# YjcQ and a nanobody: which side chains does an acidic patch prefer?

What are we trying to hold? The target is YjcQ, a bacterial protein; the chain here may be only one domain of it. The binder is a nanobody, a single antibody domain numbered sequentially from its first residue. Every structure and every outcome below is computed; nobody has tested any of it at the bench.

Target, YjcQ: MTNKEFILDSLIDDDEAFTQILEYFKLAAEIKISPLELKKMLNEMVEEGYLFINYAWKTERDEYPYSLTEKGRIAWNNIQNKNSNRNN

Binder, starting design: QVQLVESGGGLVRPGGSLRLSCAASGSSVSTYSMGWYRQAPGKQRELVARISKSDRTIYADSVKGRFTISRDNAKNAVYLQMNSLKPEDTAVYYCNARNGREGYSEYWGQGTQVTVSS

A model of the two together, with the target as the first chain:
């Protein structure tokens, strides 16, 4: 699972801010990312249209959460289908 | 407002088991992503296990295969079954509920002490 795929997976069930996504990466010891690399990748994914920043609310840590766009949800679904087909 | 109350902590010998409970009031646990965190003295609080709104689970590598998170919507509670306990599992364990949508919210319990010692 790539870092971009992991980000999509972390956002499929709920919106999460930077600190929560970083926490999720720390849990998955096999997938490593520095805070600087994560911030850069999130910015790239927003620019590419997979995510948007939800400015309507802030976390208790004063961070805006990220949301999946429709393009992001489609990308997540394609990853699930691809992984399922690999087991054939 | 959601209130979370942890219970089930205590003193146990290495290799023993404990079941932590997190009772919620004020709202249904079914609308939250639920998690267990722990904090040992002198260390930062760390995520142990999380269960999503759709019951997808993730675990810290240090507890995989030994701990199981579960949700009981009928009892409005979340559990952490802790098996094969080790001294390094000694910590205060906290229940967490969060919803990142519809006006972002996050709630914490007061914690329950787990001590694994000879």
């Amino acid at each position: 699972m790539t870092n971009k795929e992991f980000i999509l997976d972390s956002l499929i069930d709920d919106d999460e801010a930077f600190t929560q996504i970083l926490e999720y990466f720390k849990l998955a010891a096999e997938i490593k990312i520095s805070p600087l690399e994560l911030k850069k990748m999130l910015n790239e994914m927003v620019e590419e249209g997979y995510l948007f920043i939800n400015y309507a609310w802030k976390t208790e840590r004063d961070e805006y959460p990220y949301s999946l766009t429709e393009k992001g949800r489609i990308a997540w679904n394609n990853i699930q289908n691809k992984n399922s087909n690999r087991n054939n | 407002q959601v209130q979370l109350v942890e219970s089930g902590g205590g003193l146990v010998r290495p290799g023993g088991s404990l079941r932590l409970s997190c009772a919620a009031s004020g709202s249904s646990v079914s609308t939250y992503s639920m998690g267990w965190y722990r904090q040992a003295p002198g260390k930062q609080r760390e995520l142990v296990a999380r269960i999503s709104k759709s019951d997808r689970t993730i675990y810290a590598d240090s507890v995989k295969g030994r701990f199981t998170i579960s949700r009981d919507n009928a009892k409005n509670a979340v559990y952490l079954q802790m098996n094969s306990l080790k001294p390094e599992d000694t910590a205060v364990y906290y229940c967490n509920a969060r919803n990142g949508r519809e006006g972002y919210s996050e709630y914490w319990g007061q914690g329950t002490q787990v001590t694994v010692s000879s």

And where does the binder sit? On helical residues such as the target's Asp9, Gln20, Glu23, Tyr24 and Leu27, and on loops carrying Asp13, Asp14, Asp15, Trp57, Glu60 and Arg61. The patch is rich in negative charge, with a greasy strip at Tyr24 and Leu27 and one notable positive charge at Arg61. The starting binder answers with Arg56, Arg98 and Arg101 facing acids, Ile58 on the greasy strip, and Glu106 paired with Arg61.

## Y59H

Binder Tyr59, in CDR2, only grazes the target's Leu27. Gain, loss or no change from Y59H? A gain, by prediction. His59 still only grazes Leu27, so its own contacts don't explain the result. Elsewhere, Arg101 picks up a side-chain hydrogen bond to the backbone of target Ile12 and leans on Asp13, but gives up its salt bridge with Asp14. The working design now carries His59.

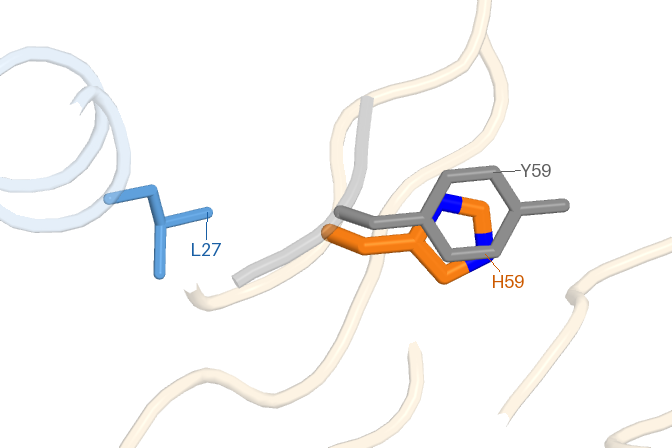
Close-up of Y59H near target Leu27, with the old side chain gray, the new one orange and the target's residues blue. Throughout, dashed lines are the polar contacts of just the one model drawn; only those that persist from model to model count as bonds in the text.

## I58V, R101I and E102G

Ile58 in CDR2 rests against target Tyr24 and Leu27. In CDR3, Arg101 bonds to the loop's backbone and pairs with Asp15, while Glu102 lightly meets Trp57. Is there any binding benefit from the three mutations together? None; they are a large predicted liability. The model settles on no reliable placement, so there are no new contacts to read. Losing Arg101's positive charge beside so many acids is a plausible cause, but three changes at once can't be separated.

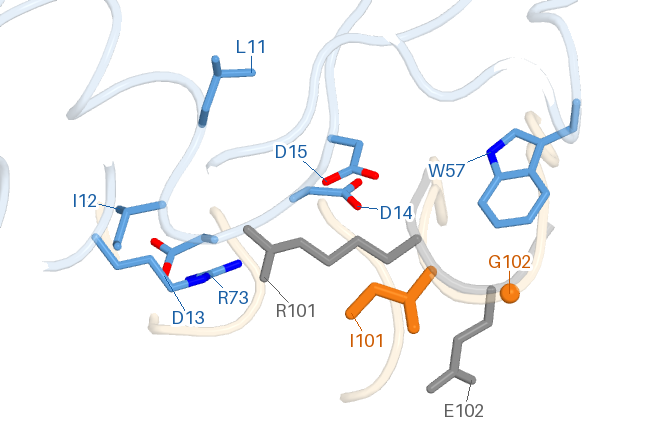
Close-up of R101I and E102G, laid onto the earlier design's pose, with target residues from Leu11 to Asp15, Trp57 and Arg73.

## R101K

Now a gentler test of Arg101, whose side chain hydrogen-bonds to the backbone of target Leu11, Ile12 and Asp13 and forms a salt bridge with Asp15. If we keep the charge but change the shape, does R101K give the target a stronger partner than the working design? No, a weaker one is predicted. Lys101 keeps the Asp15 salt bridge and touches Asp14, but the backbone hydrogen bonds disappear. Lysine has fewer hydrogen-bonding groups than arginine, which probably matters here.

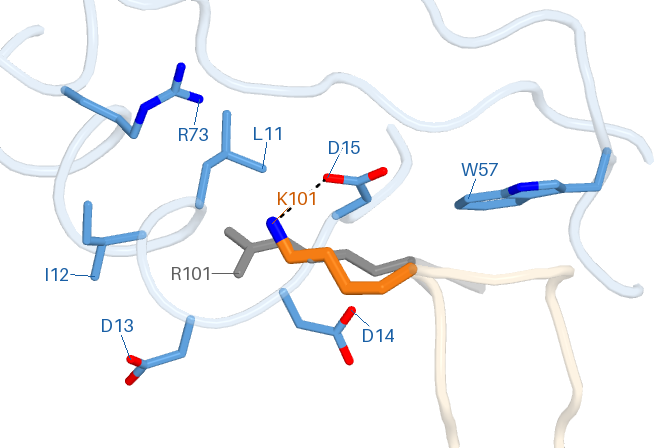
Close-up of R101K with target Leu11 to Asp15, Trp57 and Arg73.

## R50L, I58Y and G103Y

Arg50 lies against target Tyr24, Ile58 covers Tyr24 and Leu27, and Gly103 lightly meets Trp57. Gain, loss or no change from this trio? A large loss, the model predicts. Yet there are new contacts: Tyr58 hydrogen-bonds to Asp9 and keeps Leu27, Tyr103 covers Trp57, and Leu50 stays on Tyr24. Meanwhile Arg101 loses its bond to Leu11's backbone and its packing against Asp15. Removing Arg50's positive charge from an acidic neighborhood may contribute, though no single mutation can be blamed.

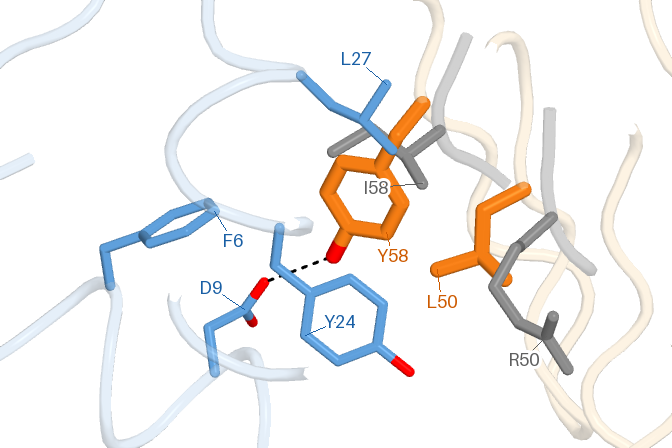
Close-up of R50L and I58Y with target Phe6, Asp9, Tyr24 and Leu27.

## I58D and G100N

Ile58 still covers Tyr24 and Leu27; Gly100, in CDR3, makes backbone hydrogen bonds to target Asp14 and Trp57. Any binding benefit from swapping both? None, and the predicted liability is large. No dependable pose emerges. Asp58 would put a negative charge where a greasy side chain sat, in a patch already full of acids, so it is a reasonable suspect. The pair alone cannot clear or convict Asn100.

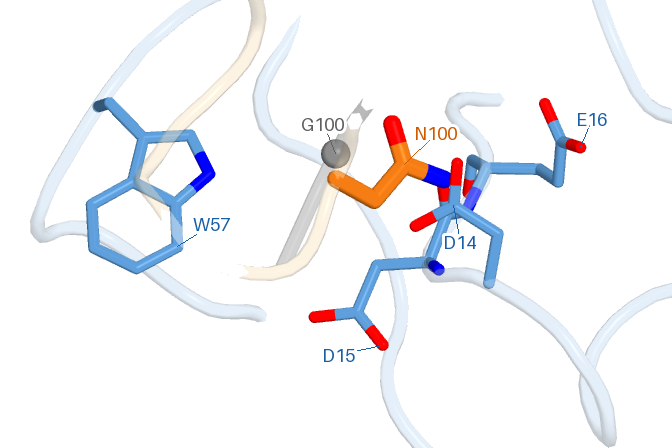
Close-up of G100N, laid onto the earlier design's pose, with target Asp14, Asp15, Glu16 and Trp57.

## G100N and S105D

Asn100 returns with a different companion. Gly100 has only its backbone bonds to Asp14 and Trp57, and Ser105 has no lasting contact. Does this candidate give the target a stronger partner? Yes, a stronger one is predicted. Asn100 keeps both backbone bonds, and its side chain adds hydrogen bonds to Asp15's backbone and to Gln20. Asp105 bonds to Glu60's backbone and touches Trp57 and Thr59, despite sitting near Glu60's like charge. The added polar contacts probably help, but the credit is shared. Both mutations join the working design.

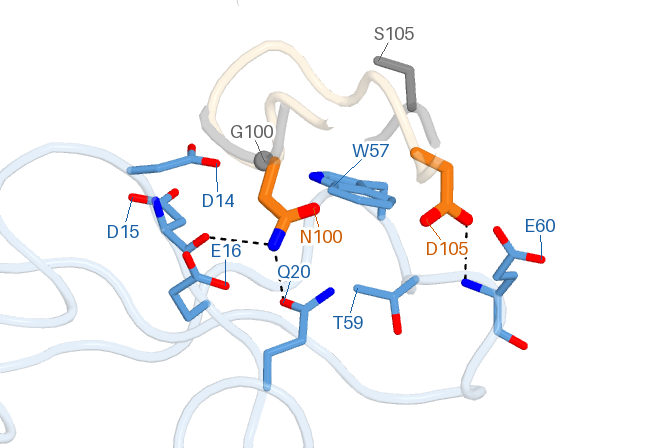
Close-up of G100N and S105D with target Asp14, Asp15, Glu16, Gln20, Trp57, Thr59 and Glu60.

## R101I

Arg101 now bonds through its side chain to Leu11's backbone, through its own backbone to Asp14, and by salt bridge to Asp15. Gain, loss or no change from R101I on its own? A large loss is predicted. Ile101 keeps only a contact with Asp14. Tyr104 gains contacts with Trp57, Thr59 and Glu60, but they evidently don't compensate in the model. An uncharged, greasy side chain cannot pair with Asp15, the likeliest reason for the drop.

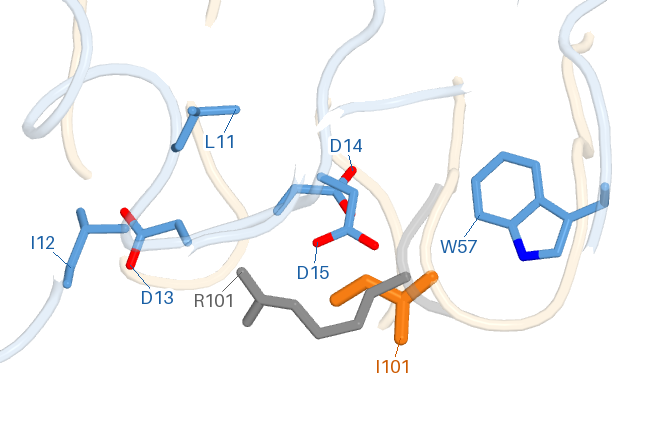
Close-up of R101I with target Leu11 to Asp15 and Trp57.

## R98N

Arg98, also in CDR3, pairs with target Glu16, touches Gln20 and hydrogen-bonds to Tyr24, but it also sits near Arg61, a like charge. Any binding benefit from R98N? None; it is a predicted liability, though not among the largest. Asn98 has only faint contacts with Asp14, Glu16 and Gln20. In this setting, losing the salt bridge to Glu16 probably costs more than leaving Arg61's neighborhood saves.

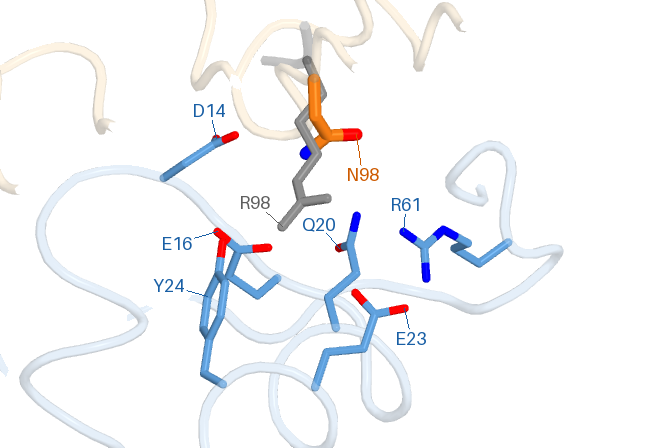
Close-up of R98N with target Asp14, Glu16, Gln20, Glu23, Tyr24 and Arg61.

## R56F

Arg56 in CDR2 forms salt bridges with target Asp9 and Asp13, and its side chain also bonds to Asp9's backbone. Could a large aromatic ring make a stronger partner than the working design? No, a far weaker one is predicted, and the model finds no trustworthy placement. Phenylalanine has no charge to offer two aspartates, which likely explains much of the loss.

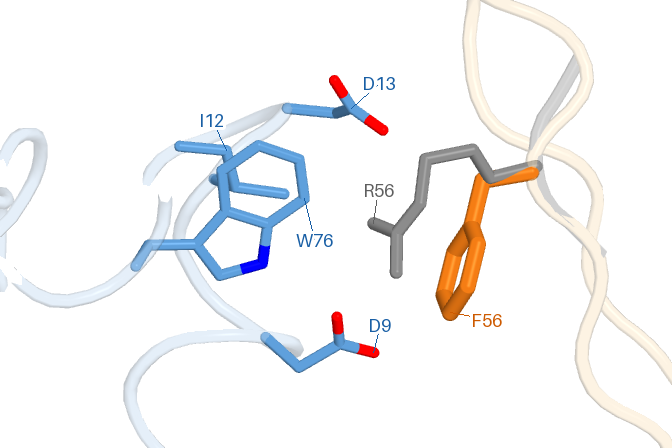
Close-up of R56F, laid onto the earlier design's pose, with target Asp9, Ile12, Asp13 and Trp76.

## K53E and D105E

Lys53 hydrogen-bonds to Asp13's backbone through its side chain, while Asp105 bonds to Glu60's backbone and touches Trp57 and Thr59. Gain, loss or no change from making both glutamate? A large predicted loss. Glu53 now sits near Asp14, negative beside negative, and Glu105 has no stable contact at all. Repulsion at position 53 is a likely contributor, but the two mutations were not separated.

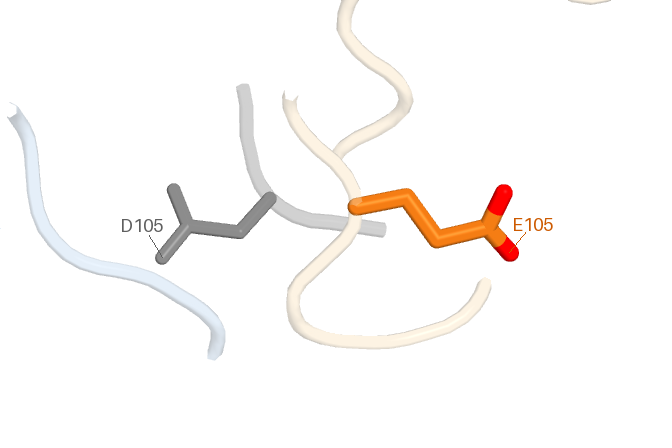
Close-up of D105E, with the old binder laid onto the new pose and no target residue close enough to be drawn.

## S52R, R98P and R101I

Ser52 in CDR2 hydrogen-bonds to target Asp13; Arg98 and Arg101 pair with Glu16 and Asp15. Any binding benefit from changing all three? None: the predicted liability is large, and no reliable pose comes with it. Arg52 adds a positive charge, but two others vanish from CDR3. Ile101 already fared badly alone, so it is probably part of the problem; the shares of Arg52 and Pro98 remain unknown.

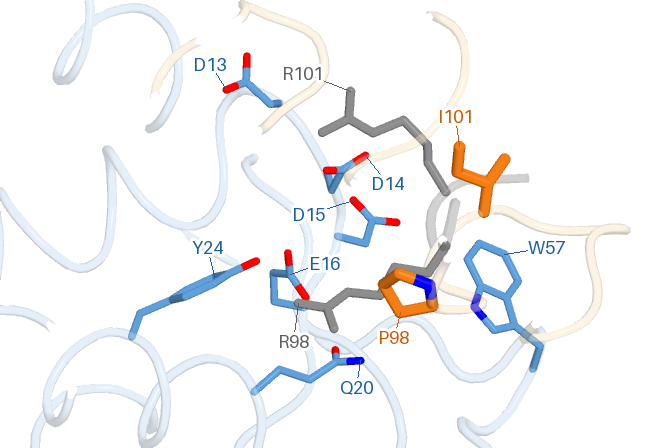
Close-up of R98P and R101I with target Asp13 to Glu16, Gln20, Tyr24 and Trp57.

## E106R

Positive charges suit much of this patch, so why not one more? Glu106, in CDR3, forms a salt bridge with target Arg61. Does E106R give a stronger partner than the working design? No, a much weaker one is predicted, without a settled pose. Here the target's residue is itself positive, so arginine would replace attraction with probable repulsion.

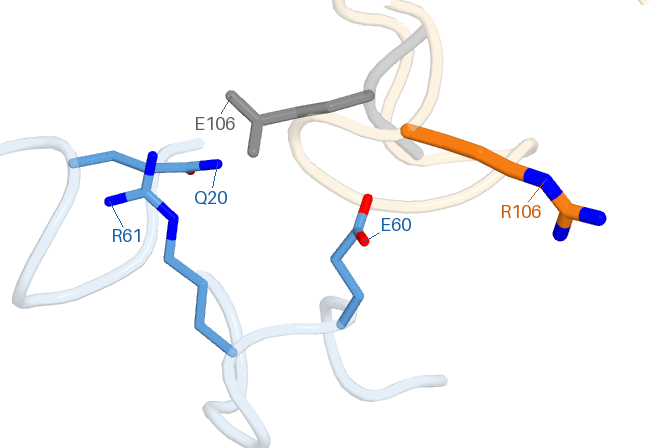
Close-up of E106R, laid onto the earlier design's pose, with target Gln20, Glu60 and Arg61.

## S52Y, R98N and Y104F

Ser52 bonds to Asp13, Arg98 pairs with Glu16, and Tyr104 has no lasting contact. Remember how Asn98 fared alone. Gain, loss or no change in this company? A gain, the model predicts. Tyr52 covers Asp13, Asn98 only brushes Asp14 and Gln20, and Phe104 still finds no steady partner. Arg101 regains its bond to Asp13's backbone, and Glu106 now also touches Glu60. Tyr52's larger surface may help offset the lost salt bridge, but the trio is untested in parts. All three mutations enter the working design.

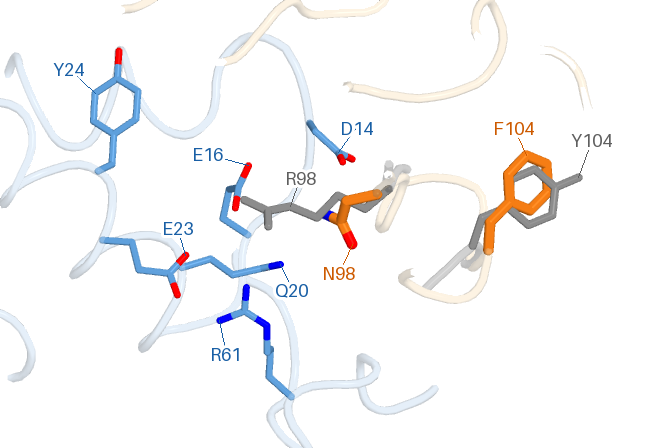
Close-up of R98N and Y104F with target Asp14, Glu16, Gln20, Glu23, Tyr24 and Arg61.

## S33A, Y52F and N100G

Ser33 in CDR1 lightly meets Asp14, Tyr52 covers Asp13, and Asn100 bonds to Asp14, Asp15's backbone and Gln20. Any binding benefit from trimming all three? None; a large liability is predicted, with no dependable pose. Gly100 has no side chain to replace asparagine's hydrogen bonds, a plausible cause, though the other two changes may matter as well.

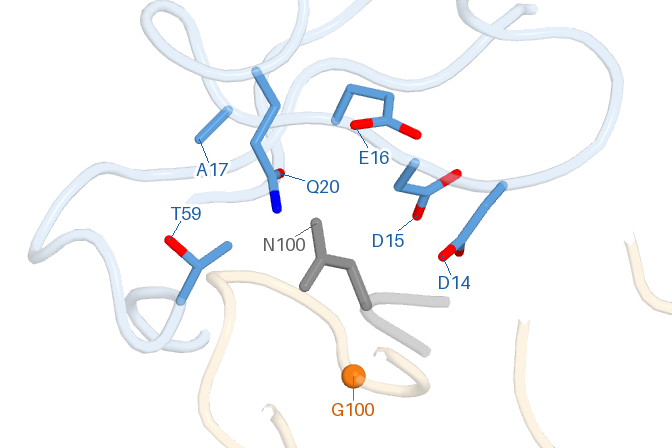
Close-up of N100G, laid onto the earlier design's pose, with target Asp14 to Ala17, Gln20 and Thr59.

## Y52Q and E106K

Tyr52 rests on Asp13; Glu106 pairs with Arg61 and also touches Glu60. Could this candidate be a stronger partner than the working design? No, a far weaker one is predicted, and its placement is unreliable. Lys106 would set positive against positive at Arg61, as Arg106 did, and that is the likelier culprit. Gln52's part is unresolved.

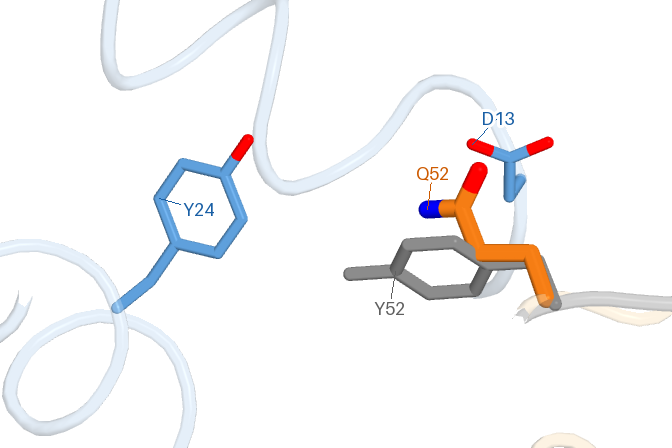
Close-up of Y52Q, laid onto the earlier design's pose, with target Asp13 and Tyr24.

## R50S, Y52W and R56N

Arg50 now forms a salt bridge with Glu16, Tyr52 covers Asp13, and Arg56 holds Asp9 and Asp13. Gain, loss or no change from replacing all three? A large loss, by prediction, again with no pose to trust. Two positive charges leave an acidic patch, which probably hurts; whether Trp52 helps or harms can't be told.

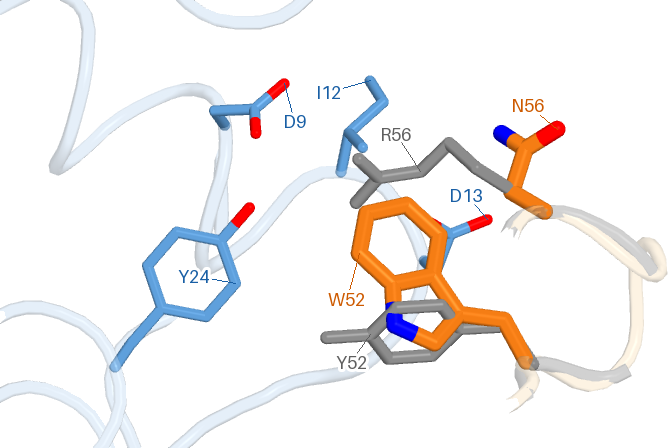
Close-up of Y52W and R56N, laid onto the earlier design's pose, with target Asp9, Ile12, Asp13 and Tyr24.

## R56N and N100Y

Arg56 holds Asp9 and Asp13; Asn100 bonds to Asp14, Asp15's backbone and Gln20. Any binding benefit from this exchange? None, and the predicted liability is large. Tyr100 does reach more of the target, touching Asp15, Glu16, Gln20, Thr59 and Pro65, and it keeps a bond to Gln20. But Asn56 has no steady contact, and Asp61 loses its backbone bond to Leu27. The missing charge at position 56 is a likely cost that the wider contact doesn't repay.

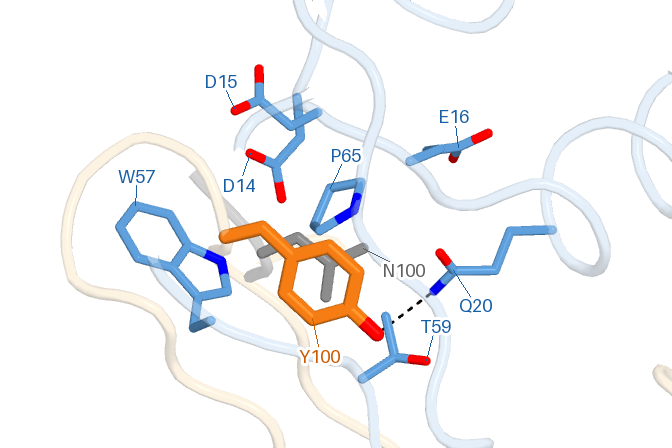
Close-up of N100Y with target Asp14, Asp15, Glu16, Gln20, Trp57, Thr59 and Pro65.

## S54T

Ser54 in CDR2 hydrogen-bonds to target Asp13. Does one extra methyl group make a stronger partner? No, an equivalent one is predicted. Thr54 keeps the same hydrogen bond, consistent with the hydroxyl being the useful feature. The working design stays as it was, with Ser54.

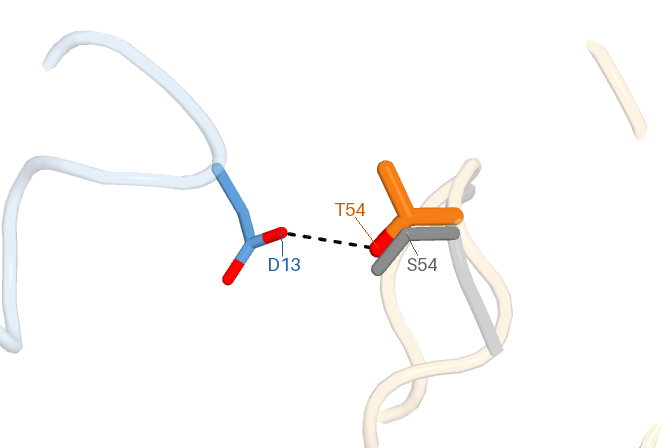
Close-up of S54T with target Asp13.

## The design that remains

So which candidate leads overall? The one carrying S52Y, Y59H, R98N, G100N, Y104F and S105D, predicted to be far better than the start. Confidence in its modelled interface is only moderate.

Binder, final design: QVQLVESGGGLVRPGGSLRLSCAASGSSVSTYSMGWYRQAPGKQRELVARIYKSDRTIHADSVKGRFTISRDNAKNAVYLQMNSLKPEDTAVYYCNANNNREGFDEYWGQGTQVTVSS

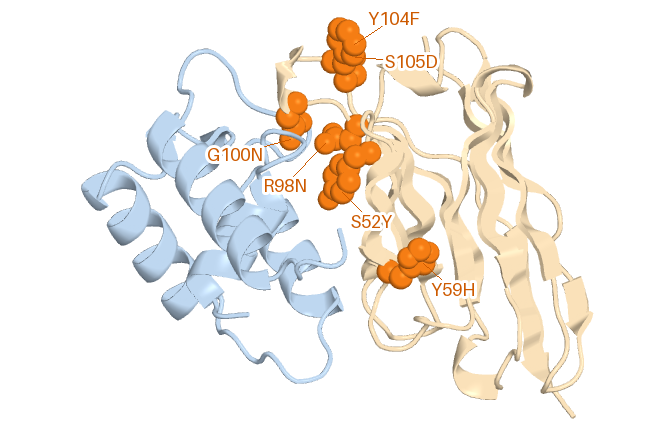
The whole final complex, with the target pale blue, the binder pale orange and the side chains that differ from the start shown as orange spheres.

## What this target wants from a binder

What do the predictions favor? First, positive charge where the acids are. Arg56 faces Asp9 and Asp13, and every replacement tried is predicted to cost heavily, though only phenylalanine was tried alone. Arg101 is the clearest case: lysine is worse, isoleucine far worse, so both charge and arginine's hydrogen bonding seem to count. Arg50 probably belongs too, but it was changed only in groups.

Second, negative charge at position 106, opposite Arg61. Arginine fails there alone, and lysine fails in a pair. Avoid the reverse error at position 53, where glutamate beside Asp14 looks unfavorable, again from a pair.

Third, a greasy side chain at 58 against Tyr24 and Leu27. Valine, tyrosine and aspartate all appear in losing groups, so isoleucine is the cautious choice. At 100, a compact polar side chain such as asparagine fits the evidence, and at 54 a small hydroxyl is enough.

What stays open? Tyr52 and Asp105 arrived in winning groups without solo tests. Asn98 loses alone yet sits in the leading design, so its value depends on its neighbors. And His59 helps for reasons the contacts don't reveal.